The target is a bacterial DUF4262 domain-containing protein.

Target sequence: MADRQTHRDETVAEHIQRYGWHCLHVQPEHPDQVPFSYTIGFNQCHQAPEVMVFNMPRDRAHALLSACAAMLAEGHRIQPGIRNGDVLSGGYDVIFKRVDPRFHREYLGMALRHAPETPLDAVVMFLPDADHRYPWEDGYAYVDVSEALGIVQQRSQGQPL

Starting binder sequence: MSELEKALEELRKAIKERDEDKIYAILDKYKYRDFFLVEEGNYIELSFIDEEGYEYYMKVRLN

Modelled complex:
Amino acid sequence: MADRQTHRDETVAEHIQRYGWHCLHVQPEHPDQVPFSYTIGFNQCHQAPEVMVFNMPRDRAHALLSACAAMLAEGHRIQPGIRNGDVLSGGYDVIFKRVDPRFHREYLGMALRHAPETPLDAVVMFLPDADHRYPWEDGYAYVDVSEALGIVQQRSQGQPL
Amino acid sequence: MSELEKALEELRKAIKERDEDKIYAILDKYKYRDFFLVEEGNYIELSFIDEEGYEYYMKVRLN
Repeated sequence: MADRQTHRDETVAEHIQRYGWHCLHVQPEHPDQVPFSYTIGFNQCHQAPEVMVFNMPRDRAHALLSACAAMLAEGHRIQPGIRNGDVLSGGYDVIFKRVDPRFHREYLGMALRHAPETPLDAVVMFLPDADHRYPWEDGYAYVDVSEALGIVQQRSQGQPL
Repeated sequence: MSELEKALEELRKAIKERDEDKIYAILDKYKYRDFFLVEEGNYIELSFIDEEGYEYYMKVRLN
């Protein structure tokens, strides 16, 4: 079919033009996978990486990504590997980690289709548990994001950020 | 089970059966709009927008 994607592309472009970003809620292929959500338009509108969040209910994922959009609109920047206090309240920080580009096609296909001539940059937003631990730390007691840990870049020993 | 979870189960089954008319009937039943449906090799991609304006995406592997 020649025009199977027309409604999809127009909807994304309309949303970004009107609101400055678009949100996609990706459902798992299998019952043992987790859902994830990501932005389209942060690179275009804020010169910032697209943001992914894993294993959150739709309303929470949208609220978190909307908070990222607001943070960017206020002029704050995403610095991978650094605690960021501009997304959550209550003294909780998120940490962003850069997605390894080899996973862009598998995880961020709609973002790639939106701007195929522009290099994609993307991060995963990791949330702490109630005791301020992150998924890579012992005793972490929040949602399972093991899948997300598998697609982010490993840093060399001793690198800042 | 949420309304979205029920819809996704119905959609996944209809997609695996490759029953396009049933897919459209389910989308209409749940009042989903502005959808995109593409068959790519061994899988089908579907996105749709619910009544609240949230967009969902799913990819289903065919046999």

Every structure and outcome here is predicted, and none rests on a measurement.

The first trial changes the binder's Tyr54 to Ser and Tyr56 to Arg, and comes out far behind the starting design in the prediction. Both tyrosines lie on the binder's third strand and rest against target His25 and Arg58, with Tyr56 also hydrogen bonding to that arginine. The variant cannot be placed reliably on the target. Losing both rings and bringing a positive charge near Arg58 are plausible causes. The starting design remains the parent, the best design so far and the basis for the next trial.

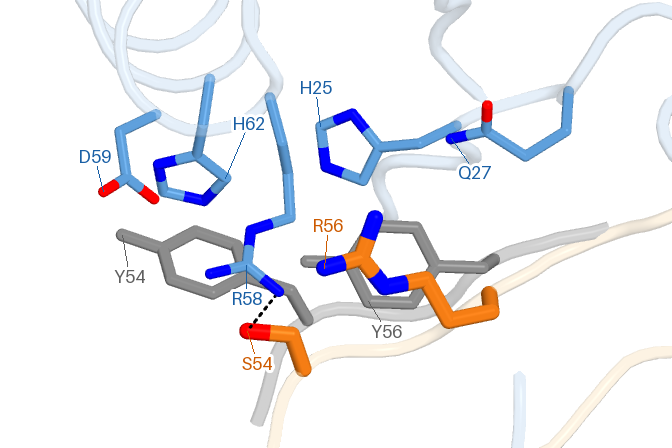
Binder Tyr54 to Ser and Tyr56 to Arg, with old side chains in gray, new ones in orange, and target residues including His25, Arg58 and His62 in blue. The close-ups each come from a single predicted structure, whose polar contacts are dashed; only those that persist from model to model count as bonds in the text.

Phe36 to Glu, on the binder's first strand, comes out ahead and is carried forward. The ring lay against target Gln5, Arg8 and Met110, whereas the glutamate forms a salt bridge with target Arg4. Next door, binder Phe35 gains a backbone hydrogen bond with target His7. An acid seems to suit this arginine-rich surface better than a hydrophobic ring.

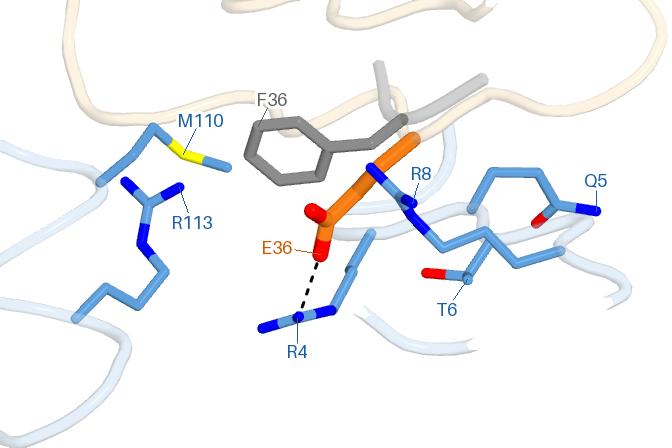
Binder Phe36 to Glu, with target Arg4, Gln5, Arg8 and Met110.

In the binder's first helix, Leu8 to Gln falls behind the parent. Glutamine keeps leucine's contact with target Gln27 and adds a hydrogen bond to the backbone of target Pro28. The contacts do not explain the setback, but they show that an extra hydrogen bond need not improve a design.

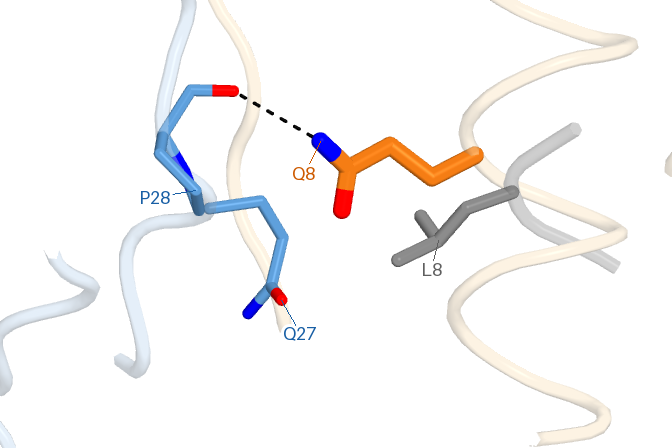
Binder Leu8 to Gln, beside target Gln27 and Pro28.

Arg18 to Leu, in a binder loop, finishes about level with the parent and is not kept. Either side chain only grazes target Met1, which probably explains why swapping a charge for a hydrocarbon matters so little.

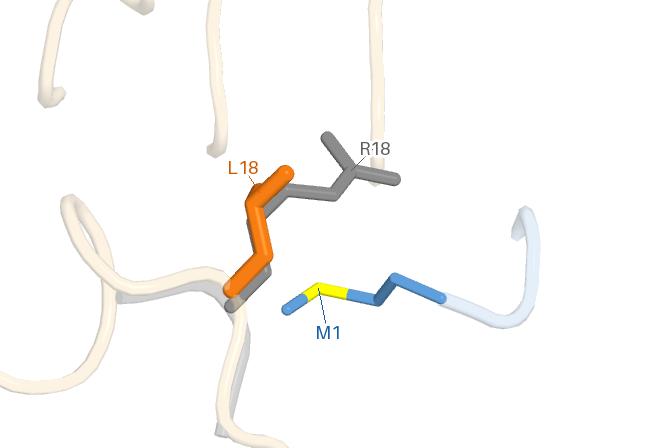
Binder Arg18 to Leu, near target Met1.

Pairing Tyr24 to Asn with Glu55 to Val puts the binder far behind. Tyr24, in the second helix, hardly reached target Gln5. Glu55, on the third strand, made a salt bridge with target Arg8 and a hydrogen bond to target His22, neither of which valine's side chain can supply. That makes it the likelier cause, though the variant has no dependable modelled placement to inspect.

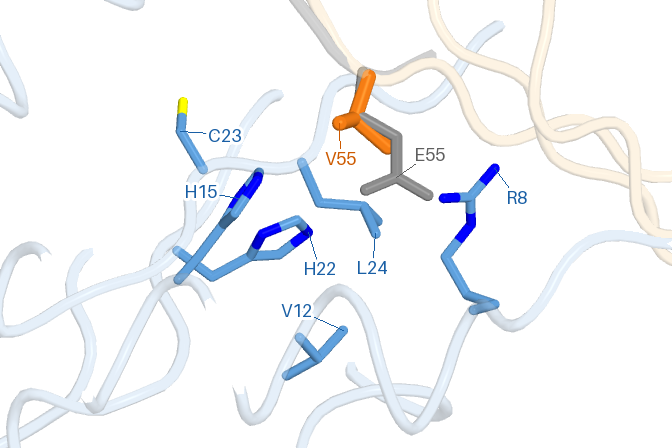
Binder Glu55 to Val, with target Arg8, His22 and Leu24.

Ser47 to Gly, on the binder's second strand, also lands far behind. Serine only brushed target Arg8 and Met110, and glycine still brushes Arg8, so the contacts say little. Glycine is flexible and a poor strand former, and it may unsettle the sheet that presents the binding residues.

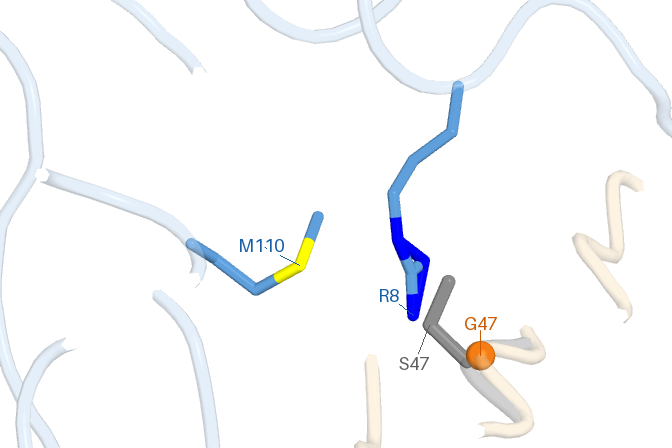
Binder Ser47 to Gly, near target Arg8 and Met110.

With Val38 to Ile and Glu39 to Asn on its first strand, the binder comes out ahead and becomes the new parent. Valine lay against target Arg4, while isoleucine meets target Arg113. Glu39 shared a backbone hydrogen bond with target Asp3 but also held a negative charge close to it, and Asn39 has no lasting contact in this model. Relief of that repulsion may help, as may the new packing, but the trial cannot separate them.

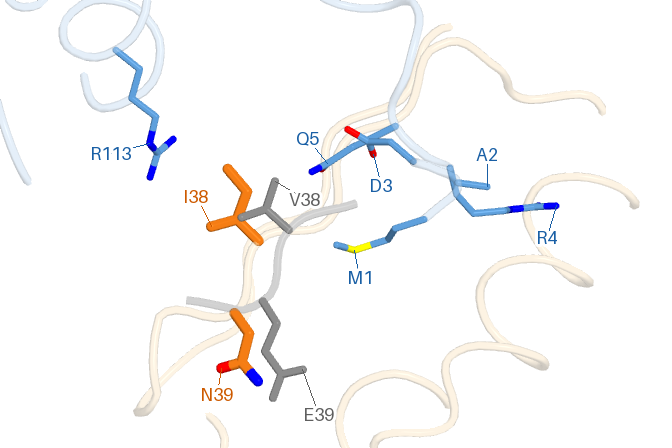
Binder Val38 to Ile and Glu39 to Asn, with target Asp3, Arg4 and Arg113.

Tyr56 to Trp and Met58 to Ile, both on the binder's third strand, come out far behind in the prediction. Isoleucine sits more closely against target Gln27 than methionine did. Tryptophan adds contact with target Val26 but loses tyrosine's hydrogen bond to target Arg58. Broader packing may be a poor exchange for that polar link.

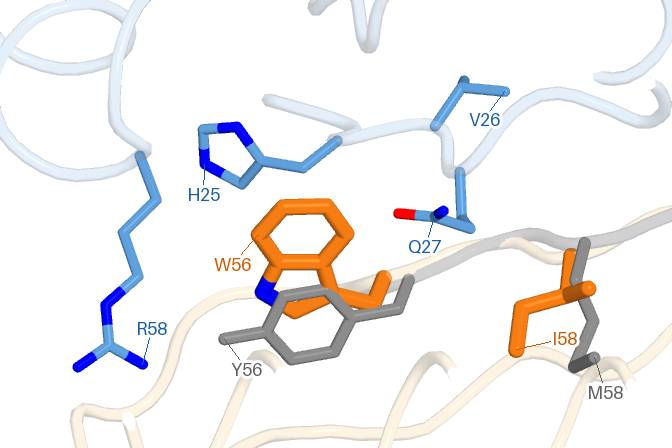
Binder Tyr56 to Trp and Met58 to Ile, with target His25, Val26, Gln27 and Arg58.

Changing Tyr24 to Leu and Arg61 to Thr moves the binder ahead, and both replacements join the parent. Position 24 shifts its packing from target Arg4 to Gln5. On the third strand, position 61 trades a salt bridge with target Glu29 for hydrogen bonds to it through both backbone and side chain. Binder Phe35 also regains its backbone bond to target His7, which the previous parent had lost. The smaller side chains may let the backbones settle together, though neither can take the credit alone.

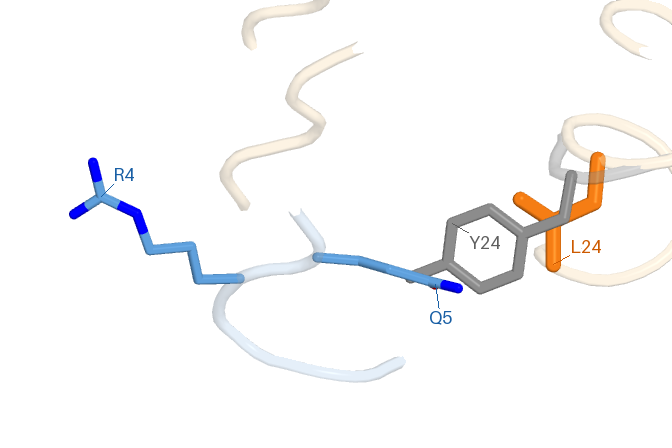
Binder Tyr24 to Leu, beside target Arg4 and Gln5.

Glu55 to His together with Tyr56 to Trp leaves the binder far behind. Histidine preserves the hydrogen bond to target His22 and the backbone pairing with target His25, but gives up the salt bridge to target Arg8. Tryptophan again lacks the hydrogen bond to target Arg58. Either lost link to an arginine could account for the drop.

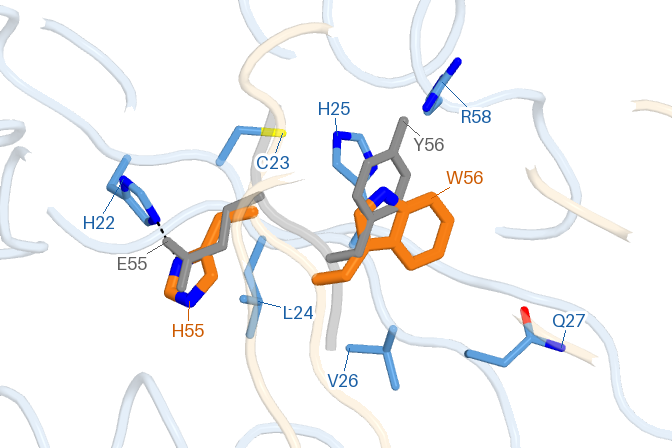
Binder Glu55 to His and Tyr56 to Trp, with target His22, His25 and Arg58.

The next trial combines Phe35 to Asn with Tyr56 to Trp, and trails the parent by a wide margin. Binder Phe35 lay against target Gln5 and His7 and paired with the His7 backbone, while asparagine holds no consistent contact. Binder Trp56 once more misses the hydrogen bond to target Arg58, and the whole binder shifts, perhaps because two separate anchors are disturbed at once.

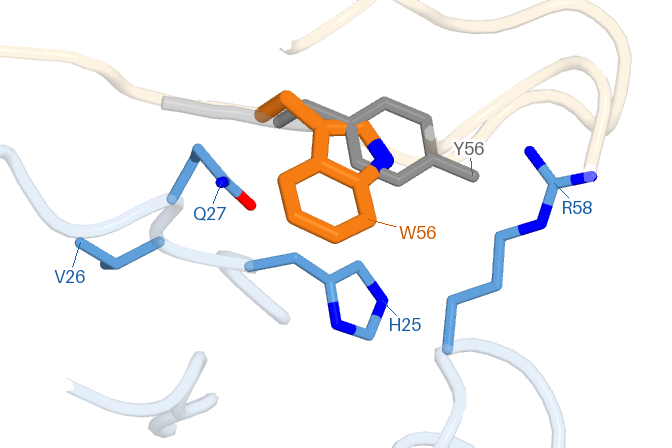
Binder Tyr56 to Trp, with target His25, Val26, Gln27 and Arg58.

Lys59 to Pro, on the binder's third strand, falls far behind. Lysine only skimmed target Glu29, and proline skims target Gln27 and Glu29, so no substantial contact is lost there. The likely problem is the backbone: proline lacks an amide hydrogen and could distort the strand that pairs with the target.

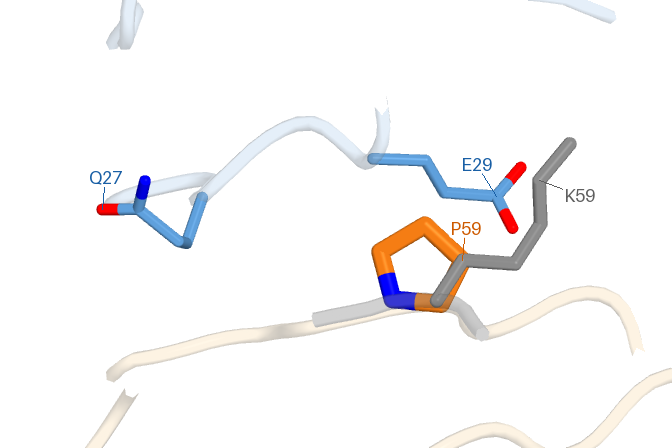
Binder Lys59 to Pro, near target Gln27 and Glu29.

Tried alone, Phe35 to Asn puts the binder behind the parent. The contacts with target Gln5 and His7 vanish again, backbone bond included, suggesting that the ring helps hold the first strand in place. The setback is smaller than when Tyr56 to Trp accompanied it, so the tryptophan appears to have added a cost of its own.

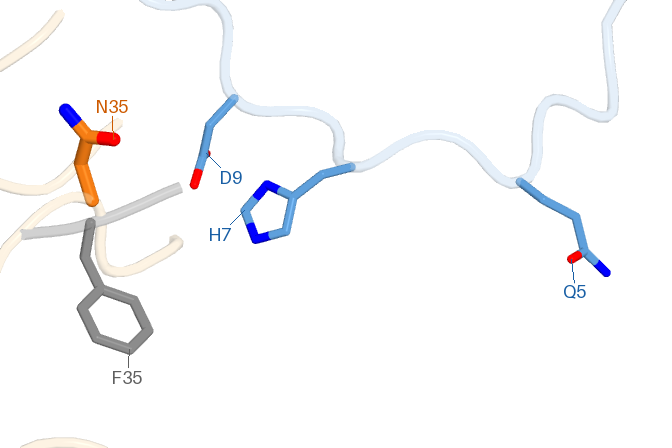
Binder Phe35 to Asn, with target Gln5, His7 and Asp9.

Tyr56 to Trp and Met58 to Ile return on the current parent, and again come out far behind. Binder Ile58 now makes only glancing contact with target Gln27, where methionine had no steady partner. Binder Trp56 repeats its exchange of the hydrogen bond to target Arg58 for wider packing. The replacements adopted at binder positions 24 and 61 do not rescue this pair.

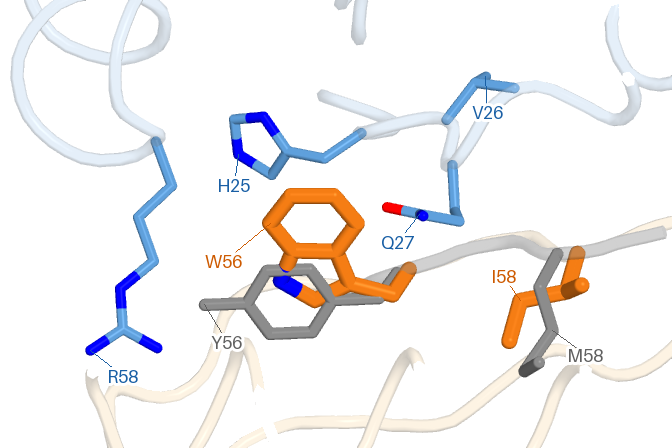
Binder Tyr56 to Trp and Met58 to Ile, beside target His25, Val26, Gln27 and Arg58.

A binder carrying Arg12 to Met and Glu55 to His ends up far behind in the prediction. From the first helix, Arg12 hydrogen bonded to the backbone of target Pro28, which methionine merely brushes. Binder His55 again forfeits the salt bridge to target Arg8. This fits a need for negative charge at position 55, although that position has only been changed alongside another.

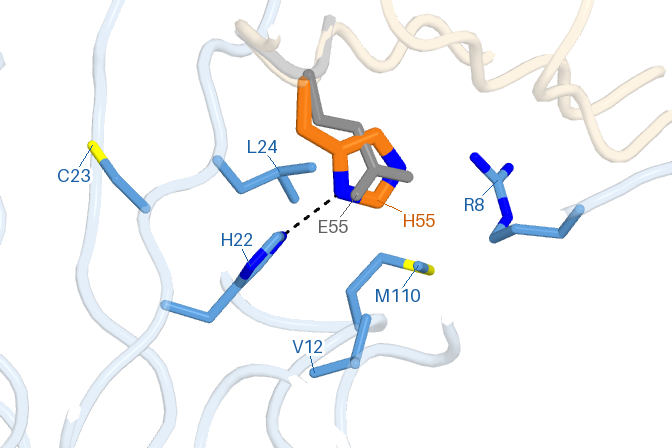
Binder Glu55 to His, with target Arg8, His22 and Leu24.

Leu4 to Ile and Arg12 to Glu, both in the binder's first helix, come out behind. Leu4 had only a faint contact with target Gln27, and neither new residue engages the target steadily. Glutamate, like methionine, cannot donate arginine's hydrogen bond to the backbone of target Pro28, which may explain part of the loss.

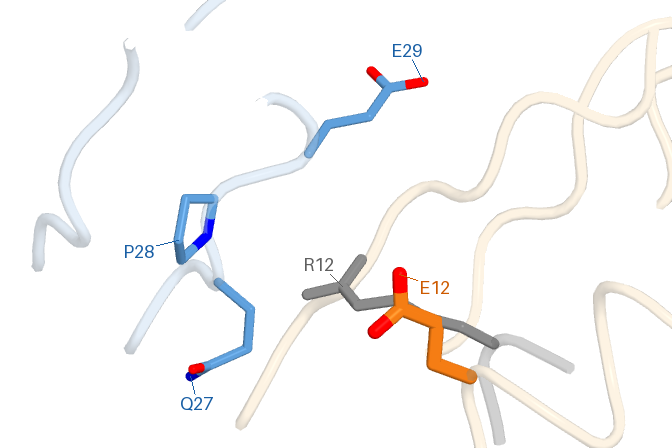
Binder Arg12 to Glu, near target Gln27, Pro28 and Glu29.

The best design overall carries Tyr24 to Leu, Phe36 to Glu, Val38 to Ile, Glu39 to Asn and Arg61 to Thr. It comes out far ahead of the starting design in the prediction, with a confidently modelled interface.

Final binder sequence: MSELEKALEELRKAIKERDEDKILAILDKYKYRDFELINEGNYIELSFIDEEGYEYYMKVTLN

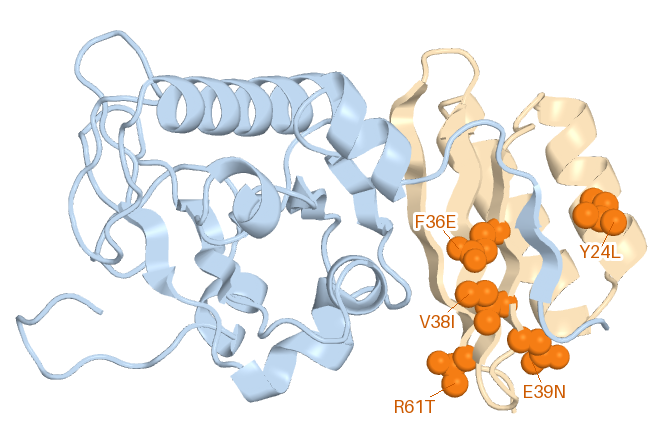
The final complex, with the target in pale blue, the binder in pale orange, and side chains that differ from the start as orange spheres.

The predictions favor a binder that pairs backbone to backbone with two stretches of this target: binder positions 55 and 57 with target His25 and Gln27, and binder positions 35, 37 and 39 with target His7, Gln5 and Asp3. Aromatic side chains accompany that pairing, with phenylalanine at 35 and tyrosines at 54, 56 and 57. At 56, the preference seems to be for a ring that also hydrogen bonds to target Arg58.

They also favor acids facing the target's arginines: binder Glu36 at Arg4, Glu55 at Arg8, Glu45 at Arg113, and Asp50 and Glu52 at Arg58. Around the edges, the best binder keeps Arg12 as a hydrogen bond donor and leucine at 8, while Ile38 with Asn39, and Leu24 with Thr61, are supported only as pairs. The predictions argue against tryptophan at 56, losing the acid at 55 or the ring at 35, and putting glycine at 47 or proline at 59, where the strands appear sensitive despite little contact with the target.